Researcher: The target is an archaeal Halobacterial output domain-containing protein: MEADELQEMLEANGELMVAVADFDQPLELHLHDAEIDEESVRLELTDGVLTFEIDAVTGAWQHTHSLADLGLE

The starting design is a 91-residue minibinder: MRYKIYRVEGDNYIYVETLSSKEVREKYGSGPSMVVEKKNPKLFNALMRALQDPKMREKLAEFLEAPNGIFYVAISEDGNKVMLSPRPKHQ

Here is the predicted structure of the unmutated complex.
């Protein structure tokens, strides 16, 4: 995905689920705990910092429902 | 990159317009939404199948919080990216 696209979705929803290519499970982004720039995402966690490439983001959706409830997985 | 926009209304899939990537984000990019790229083929193919099933379209409309069960699908012309949106900004 593109950085400005992801940032706009995060700002619109406050929280966002993202699919990242190297991760088995979606990640949850919170507006105040994520820094998105042109090349990467920096996510502040309770016990550390996670960084991944913006190009590794393959999907994004609002936090309110699981994909299983939609029959998408 | 250009996107074909369709309005999904009950059993109907209605072509609306073709927009640039920037125009899509300006017009359709706020509120509850979903974006999936084909490089995640499992999720992408599942979403495209769900869009063909009227029952799943109702559930997608509910997920998007779409008014009257009507929502919008933007599909990139290269077929590699899909975006769902509940409504255009300020008609």
């Amino acid at each position: 995905m593109e950085a400005d696209e992801l940032q706009e979705m995060l700002e619109a929803n406050g929280e966002l689920m993202v699919a990242v290519a190297d991760f088995d499970q979606p990640l949850e982004l919170h507006l105040h705990d994520a820094e998105i720039d042109e090349e990467s995402v920096r996510l502040e966690l309770t016990d550390g910092v996670l960084t991944f490439e913006i190009d590794a983001v393959t999907g994004a959706w609002q936090h309110t429902h699981s994909l299983a409830d939609l029959g998408l997985e | 990159m250009r996107y074909k926009i369709y309005r999904v209304e009950g059993d109907n899939y209605i072509y609306v317009e073709t927009l640039s990537s920037k125009e899509v984000r300006e017009k359709y990019g706020s509120g509850p939404s979903m974006v999936v790229e084909k490089k995640n083929p499992k999720l992408f193919n599942a979403l495209m199948r769900a869009l063909q099933d009227p029952k799943m379209r109702e559930k997608l409309a509910e997920f998007l919080e779409a008014p009257n069960g009507i929502f919008y699908v933007a599909i990139s012309e290269d077929g590699n990216k899909v975006m769902l949106s509940p409504r255009p900004k300020h008609q």

How does it sit?

Modeller: Binder V35 and E37 pair, backbone to backbone, with target strand residues A60 and T58. Binder M34, L43, L47, L60 and F63 cover a hydrophobic patch around target W61, L70 and L72, while binder R25 and K81 form salt bridges with the target's acidic N-terminal region. All structures and outcomes here are computed, with no experimental confirmation.

Researcher: What is the verdict on the binder mutation L60->F?

Modeller: Favourable; predicted binding goes up, and this becomes the baseline. Leucine touches target L70, whereas phenylalanine also reaches L72, probably covering the patch more fully. Binder L43 also gains contact with target W61.

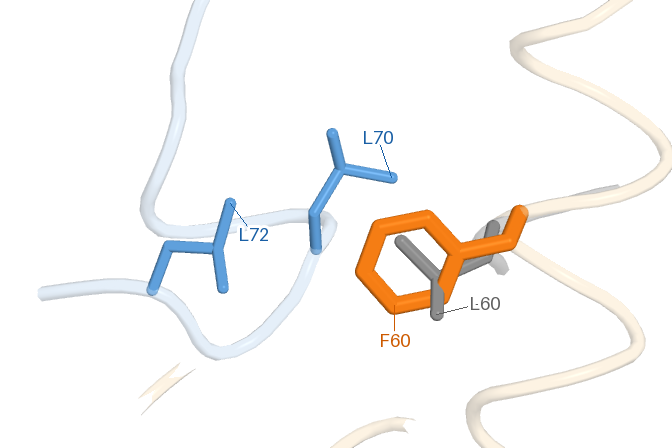
L60->F beside target L70 and L72, with the old side chain gray, the new one orange and target residues blue. Throughout, dashed lines are the polar contacts of just the one model drawn; the text follows the consensus of the predictions, so the two can differ.

Researcher: Is I5->V with G29->L a gain-of-binding candidate?

Modeller: Yes, it gains predicted binding, and both mutations carry forward. Binder position 5 stays off the interface. Glycine 29 has no stable contact, but leucine rests against target E5, E8 and M9, and binder G31 gains a backbone hydrogen bond to target N13. Leucine seems the likelier contributor, though this pair cannot establish that.

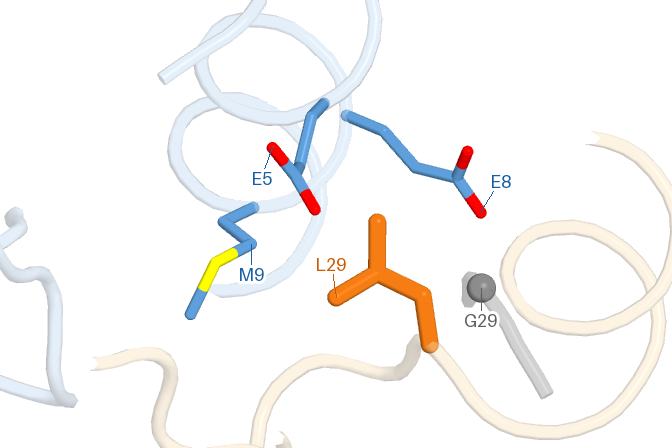
G29->L with target E5, E8 and M9.

Researcher: After N12->K, does the binder attach better?

Modeller: No, it is predicted to attach about as before, so the baseline stays. Neither side chain engages the target.

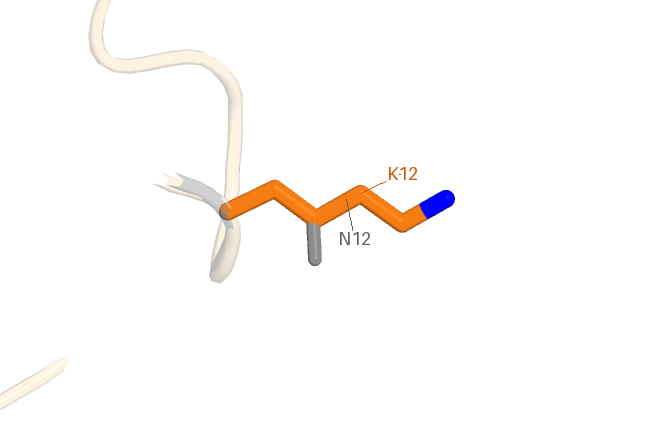
N12->K, with no target residue near enough to draw.

Researcher: Does N12->K together with Q52->K gain or lose affinity?

Modeller: Neither; modelled affinity is conserved, and the pair is not kept. Both positions lack lasting target contacts before and after.

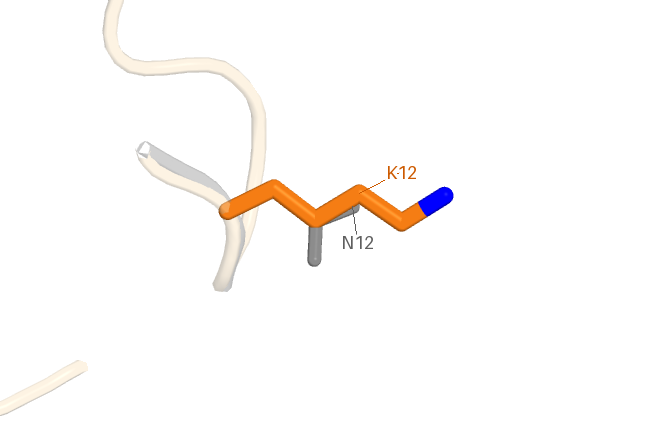
N12->K from the paired candidate, with no target residue in range.

Researcher: And does Q52->K alone lose or gain against the baseline?

Modeller: Neither gain nor loss is predicted, so it is left out. Like glutamine, lysine at this helix position finds no target partner.

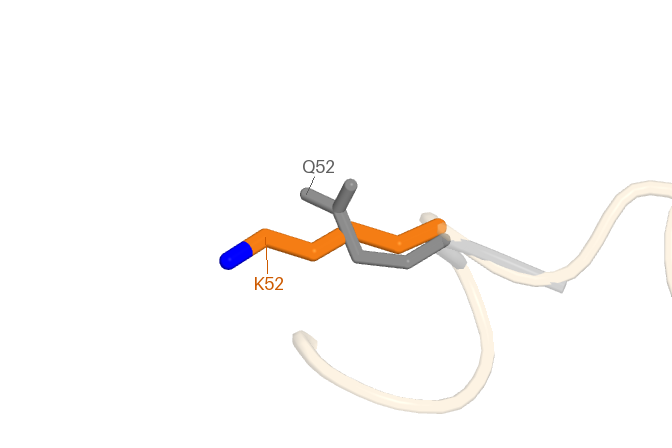
Q52->K, with no target residue close enough to show.

Researcher: What verdict would you give E58->K?

Modeller: Neutral; computed binding is flat and the baseline holds. Neither residue contacts the target consistently, which may be why even reversing the charge matters little.

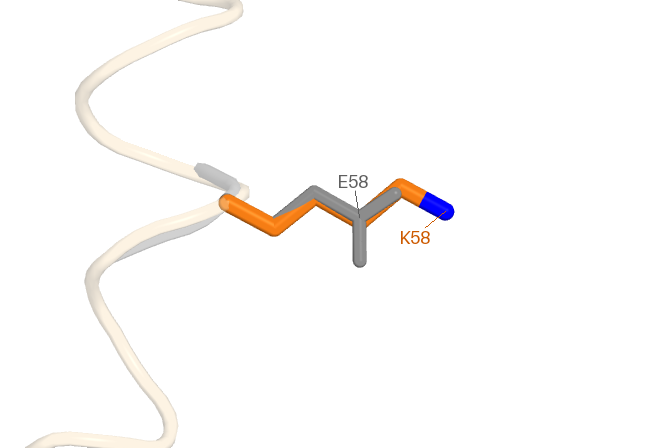
E58->K, with no target residue nearby to draw.

Researcher: Should L29->F with E62->M count as a gain of binding?

Modeller: No, predicted binding falls sharply, and the pair is dropped. Phenylalanine loses leucine's contacts with target E5, E8 and M9, while methionine loses glutamate's faint touch on target H65. The hydrogen bond to target N13 goes too. The ring may fit poorly against the target helix, but either mutation could contribute.

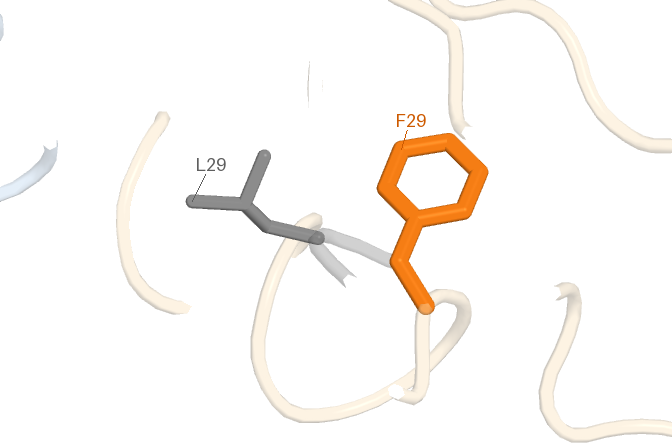
L29->F, with the old binder laid onto the new pose and no target residue in range.

Researcher: With N12->K, P67->K and M83->Q, does the binder attach better?

Modeller: Yes, it is predicted to attach better, and all three join the baseline. None of the new side chains holds a target contact, and binder M83 only grazes target E5 beforehand. Elsewhere, binder M34 and A46 gain packing against target L72, while some polar contacts disappear. These shifts do not clearly explain the gain or single out a mutation.

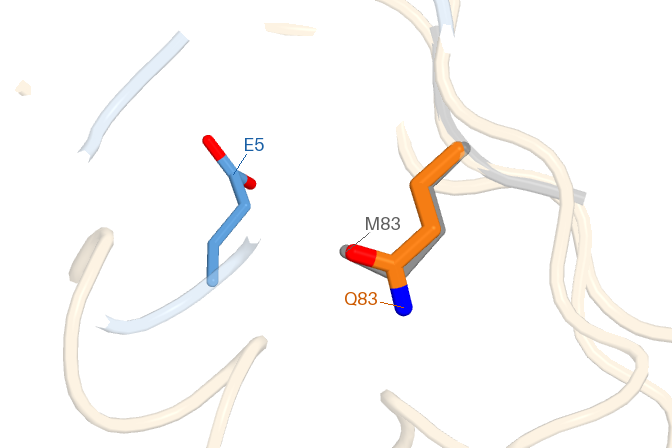
M83->Q with target E5.

Researcher: Does S33->Y with K59->L gain or lose affinity?

Modeller: It loses a great deal of predicted affinity and is set aside. Serine lightly touches target M9, A60, W61 and Q62; tyrosine lies against M9 and L16 and hydrogen-bonds to the M9 backbone. Binder position 59 skims target D69 and L70 either way. The added contacts do not explain the loss, though tyrosine might crowd the site.

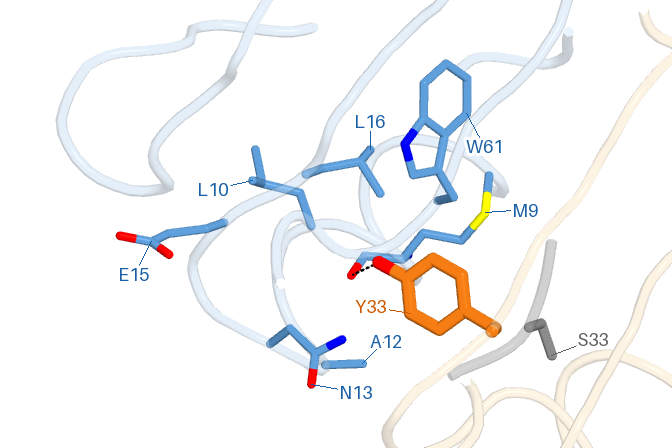
S33->Y among target residues including M9, N13, L16 and W61.

Researcher: Does V35->F lose or gain relative to the baseline?

Modeller: It loses heavily in modelled affinity, so valine stays. Both residues touch target M1 and keep the backbone bond to target A60. However, binder E37 loses its packing against target M1, and binder R25 switches its salt bridge from target D4 to E2. The ring may be displacing the target's N-terminus.

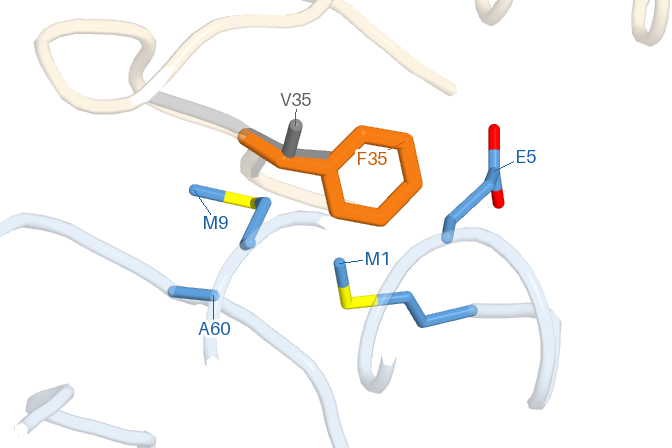
V35->F with target M1, E5, M9 and A60.

Researcher: What is your verdict on V35->W?

Modeller: Strongly unfavourable; predicted binding goes far down, and valine again stays. Tryptophan keeps valine's contacts and adds target M9, V57, T58 and G59. Yet binder E37 loses its hydrogen bond to target M1, and binder L29 loses target E5. As with phenylalanine, bulk here seems to disturb neighbouring interactions.

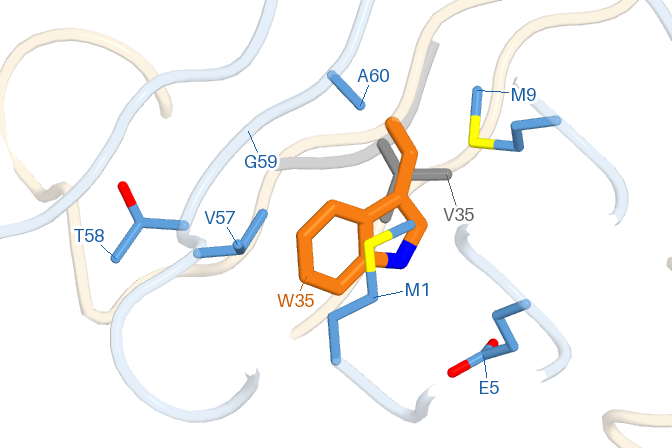
V35->W with target M1, E5, M9 and V57 through A60.

Researcher: Is R25->F with F63->I and K89->Q a gain-of-binding candidate?

Modeller: No, a large loss is predicted, and none is kept. Binder F25 rests on target E5 and E8 but cannot replace arginine's salt bridge to D4. Binder I63 retains target H65 and L70 but gives up W61 and Q62. Glutamine loses lysine's glancing contact with target E8. Lost charge pairing and lost aromatic packing could both matter.

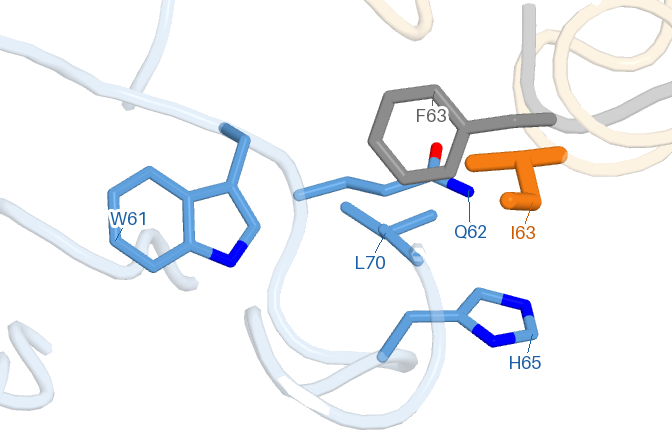
F63->I with target W61, Q62, H65 and L70.

Researcher: After R25->K, P32->Y and A50->F, does the binder attach better?

Modeller: No, it is expected to attach less well, so the baseline stands. Lysine keeps the salt bridge to target D4 and adds E2. Where proline and alanine make only marginal contacts, tyrosine meets target Q62 and phenylalanine meets target G71 and L72. Binder M34 and A46 lose target L72, so phenylalanine may displace existing packing, although its effect is not isolated.

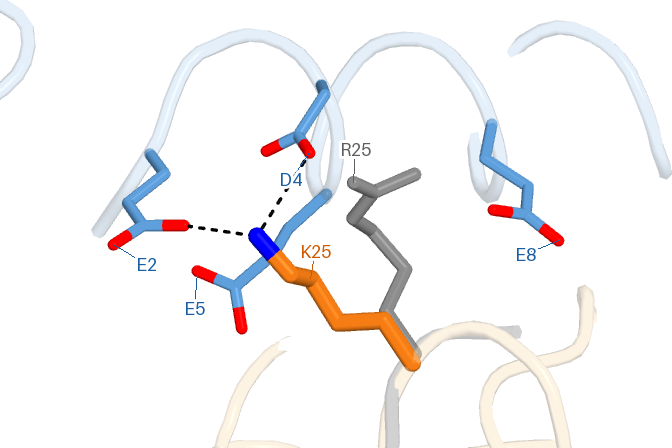
R25->K with target E2, D4, E5 and E8.

Researcher: Does F63->L with E65->T gain or lose affinity?

Modeller: It loses predicted affinity and is not adopted. Like isoleucine, leucine keeps target H65 and L70 but lacks phenylalanine's contacts with W61 and Q62. Threonine also loses glutamate's slight touch on target Q62. This suggests that the ring's reach matters, though both replacements come with other mutations.

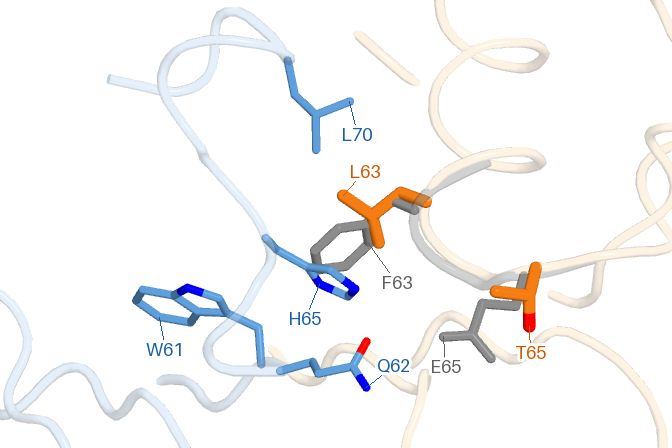
F63->L and E65->T with target W61, Q62, H65 and L70.

Researcher: Does L29->K lose or gain against the baseline?

Modeller: It loses computed affinity, so leucine remains. Lysine only brushes target E8, where leucine covers E5, E8 and M9, and the bond from binder G31 to target N13 disappears. Despite the nearby acids, this spot apparently prefers nonpolar packing against methionine and the glutamates' carbon chains.

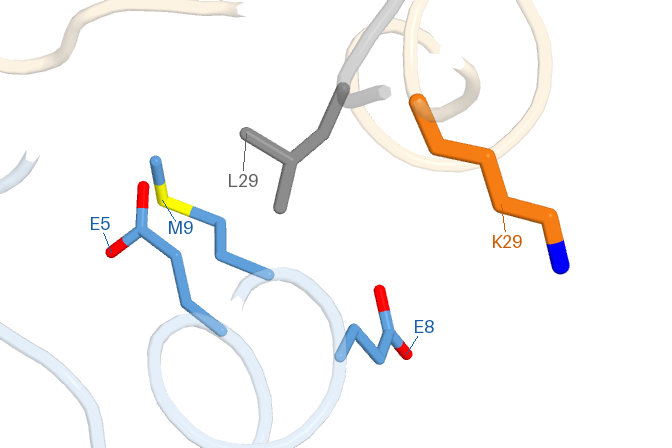
L29->K with target E5, E8 and M9.

Researcher: What verdict goes to L29->F, V35->I and K59->P together?

Modeller: Very unfavourable; predicted binding drops steeply, and the baseline is unchanged. Phenylalanine again loses leucine's contacts. Isoleucine adds target E5 and M9 to valine's contacts. Proline replaces lysine's light touches with packing on target L70 and a backbone bond to target S66, but may strain its own helix. The causes cannot be separated.

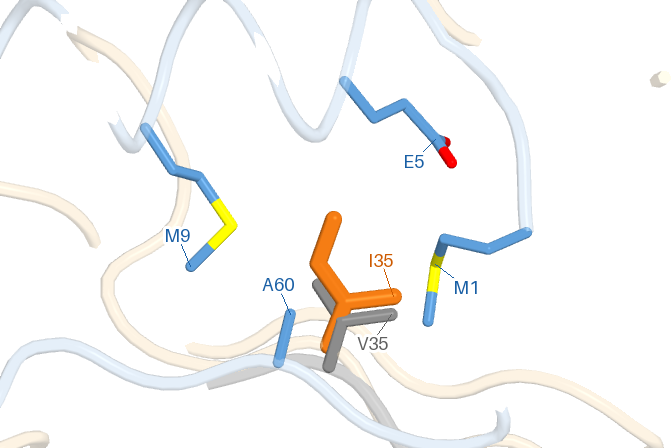
V35->I with target M1, E5, M9 and A60.

Researcher: Which design is best overall?

Modeller: The one carrying I5->V, N12->K, G29->L, L60->F, P67->K and M83->Q. It is predicted to bind far better than the start, with a confidently modelled interface: MRYKVYRVEGDKYIYVETLSSKEVREKYLSGPSMVVEKKNPKLFNALMRALQDPKMREKFAEFLEAKNGIFYVAISEDGNKVQLSPRPKHQ

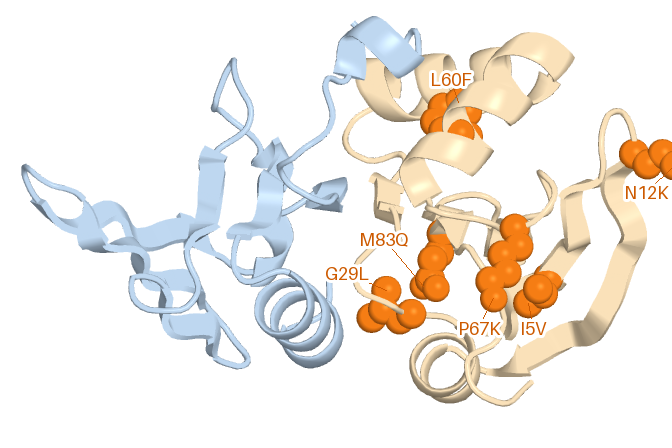
The final complex, with the target pale blue, the binder pale orange and side chains that differ from the start as orange spheres.

Researcher: What does this target want from a binder?

Modeller: The predictions favour a paired strand with hydrophobic packing on either side. Binder V35 and E37 pair with target A60 and T58, supported by hydrogen bonds from binder K39 and N40. Position 35 does best with compact valine; avoid aromatics there.

The target's W61, L70 and L72 patch favours phenylalanine at binder position 60 and probably 63, surrounded by binder M34, L43, A46, L47 and M56. On the target's N-terminal helix, binder position 29 favours leucine over lysine and, less certainly, phenylalanine. Binder R25 and K81 supply positive partners for target D4 and E5, though their individual value is untested.

Adding lysine away from the interface is not enough by itself to improve predicted binding. Be wary of bulky residues at binder positions 33 and 50 and of proline at 59, all seen only in losing combinations, since new contacts can come at the expense of existing ones.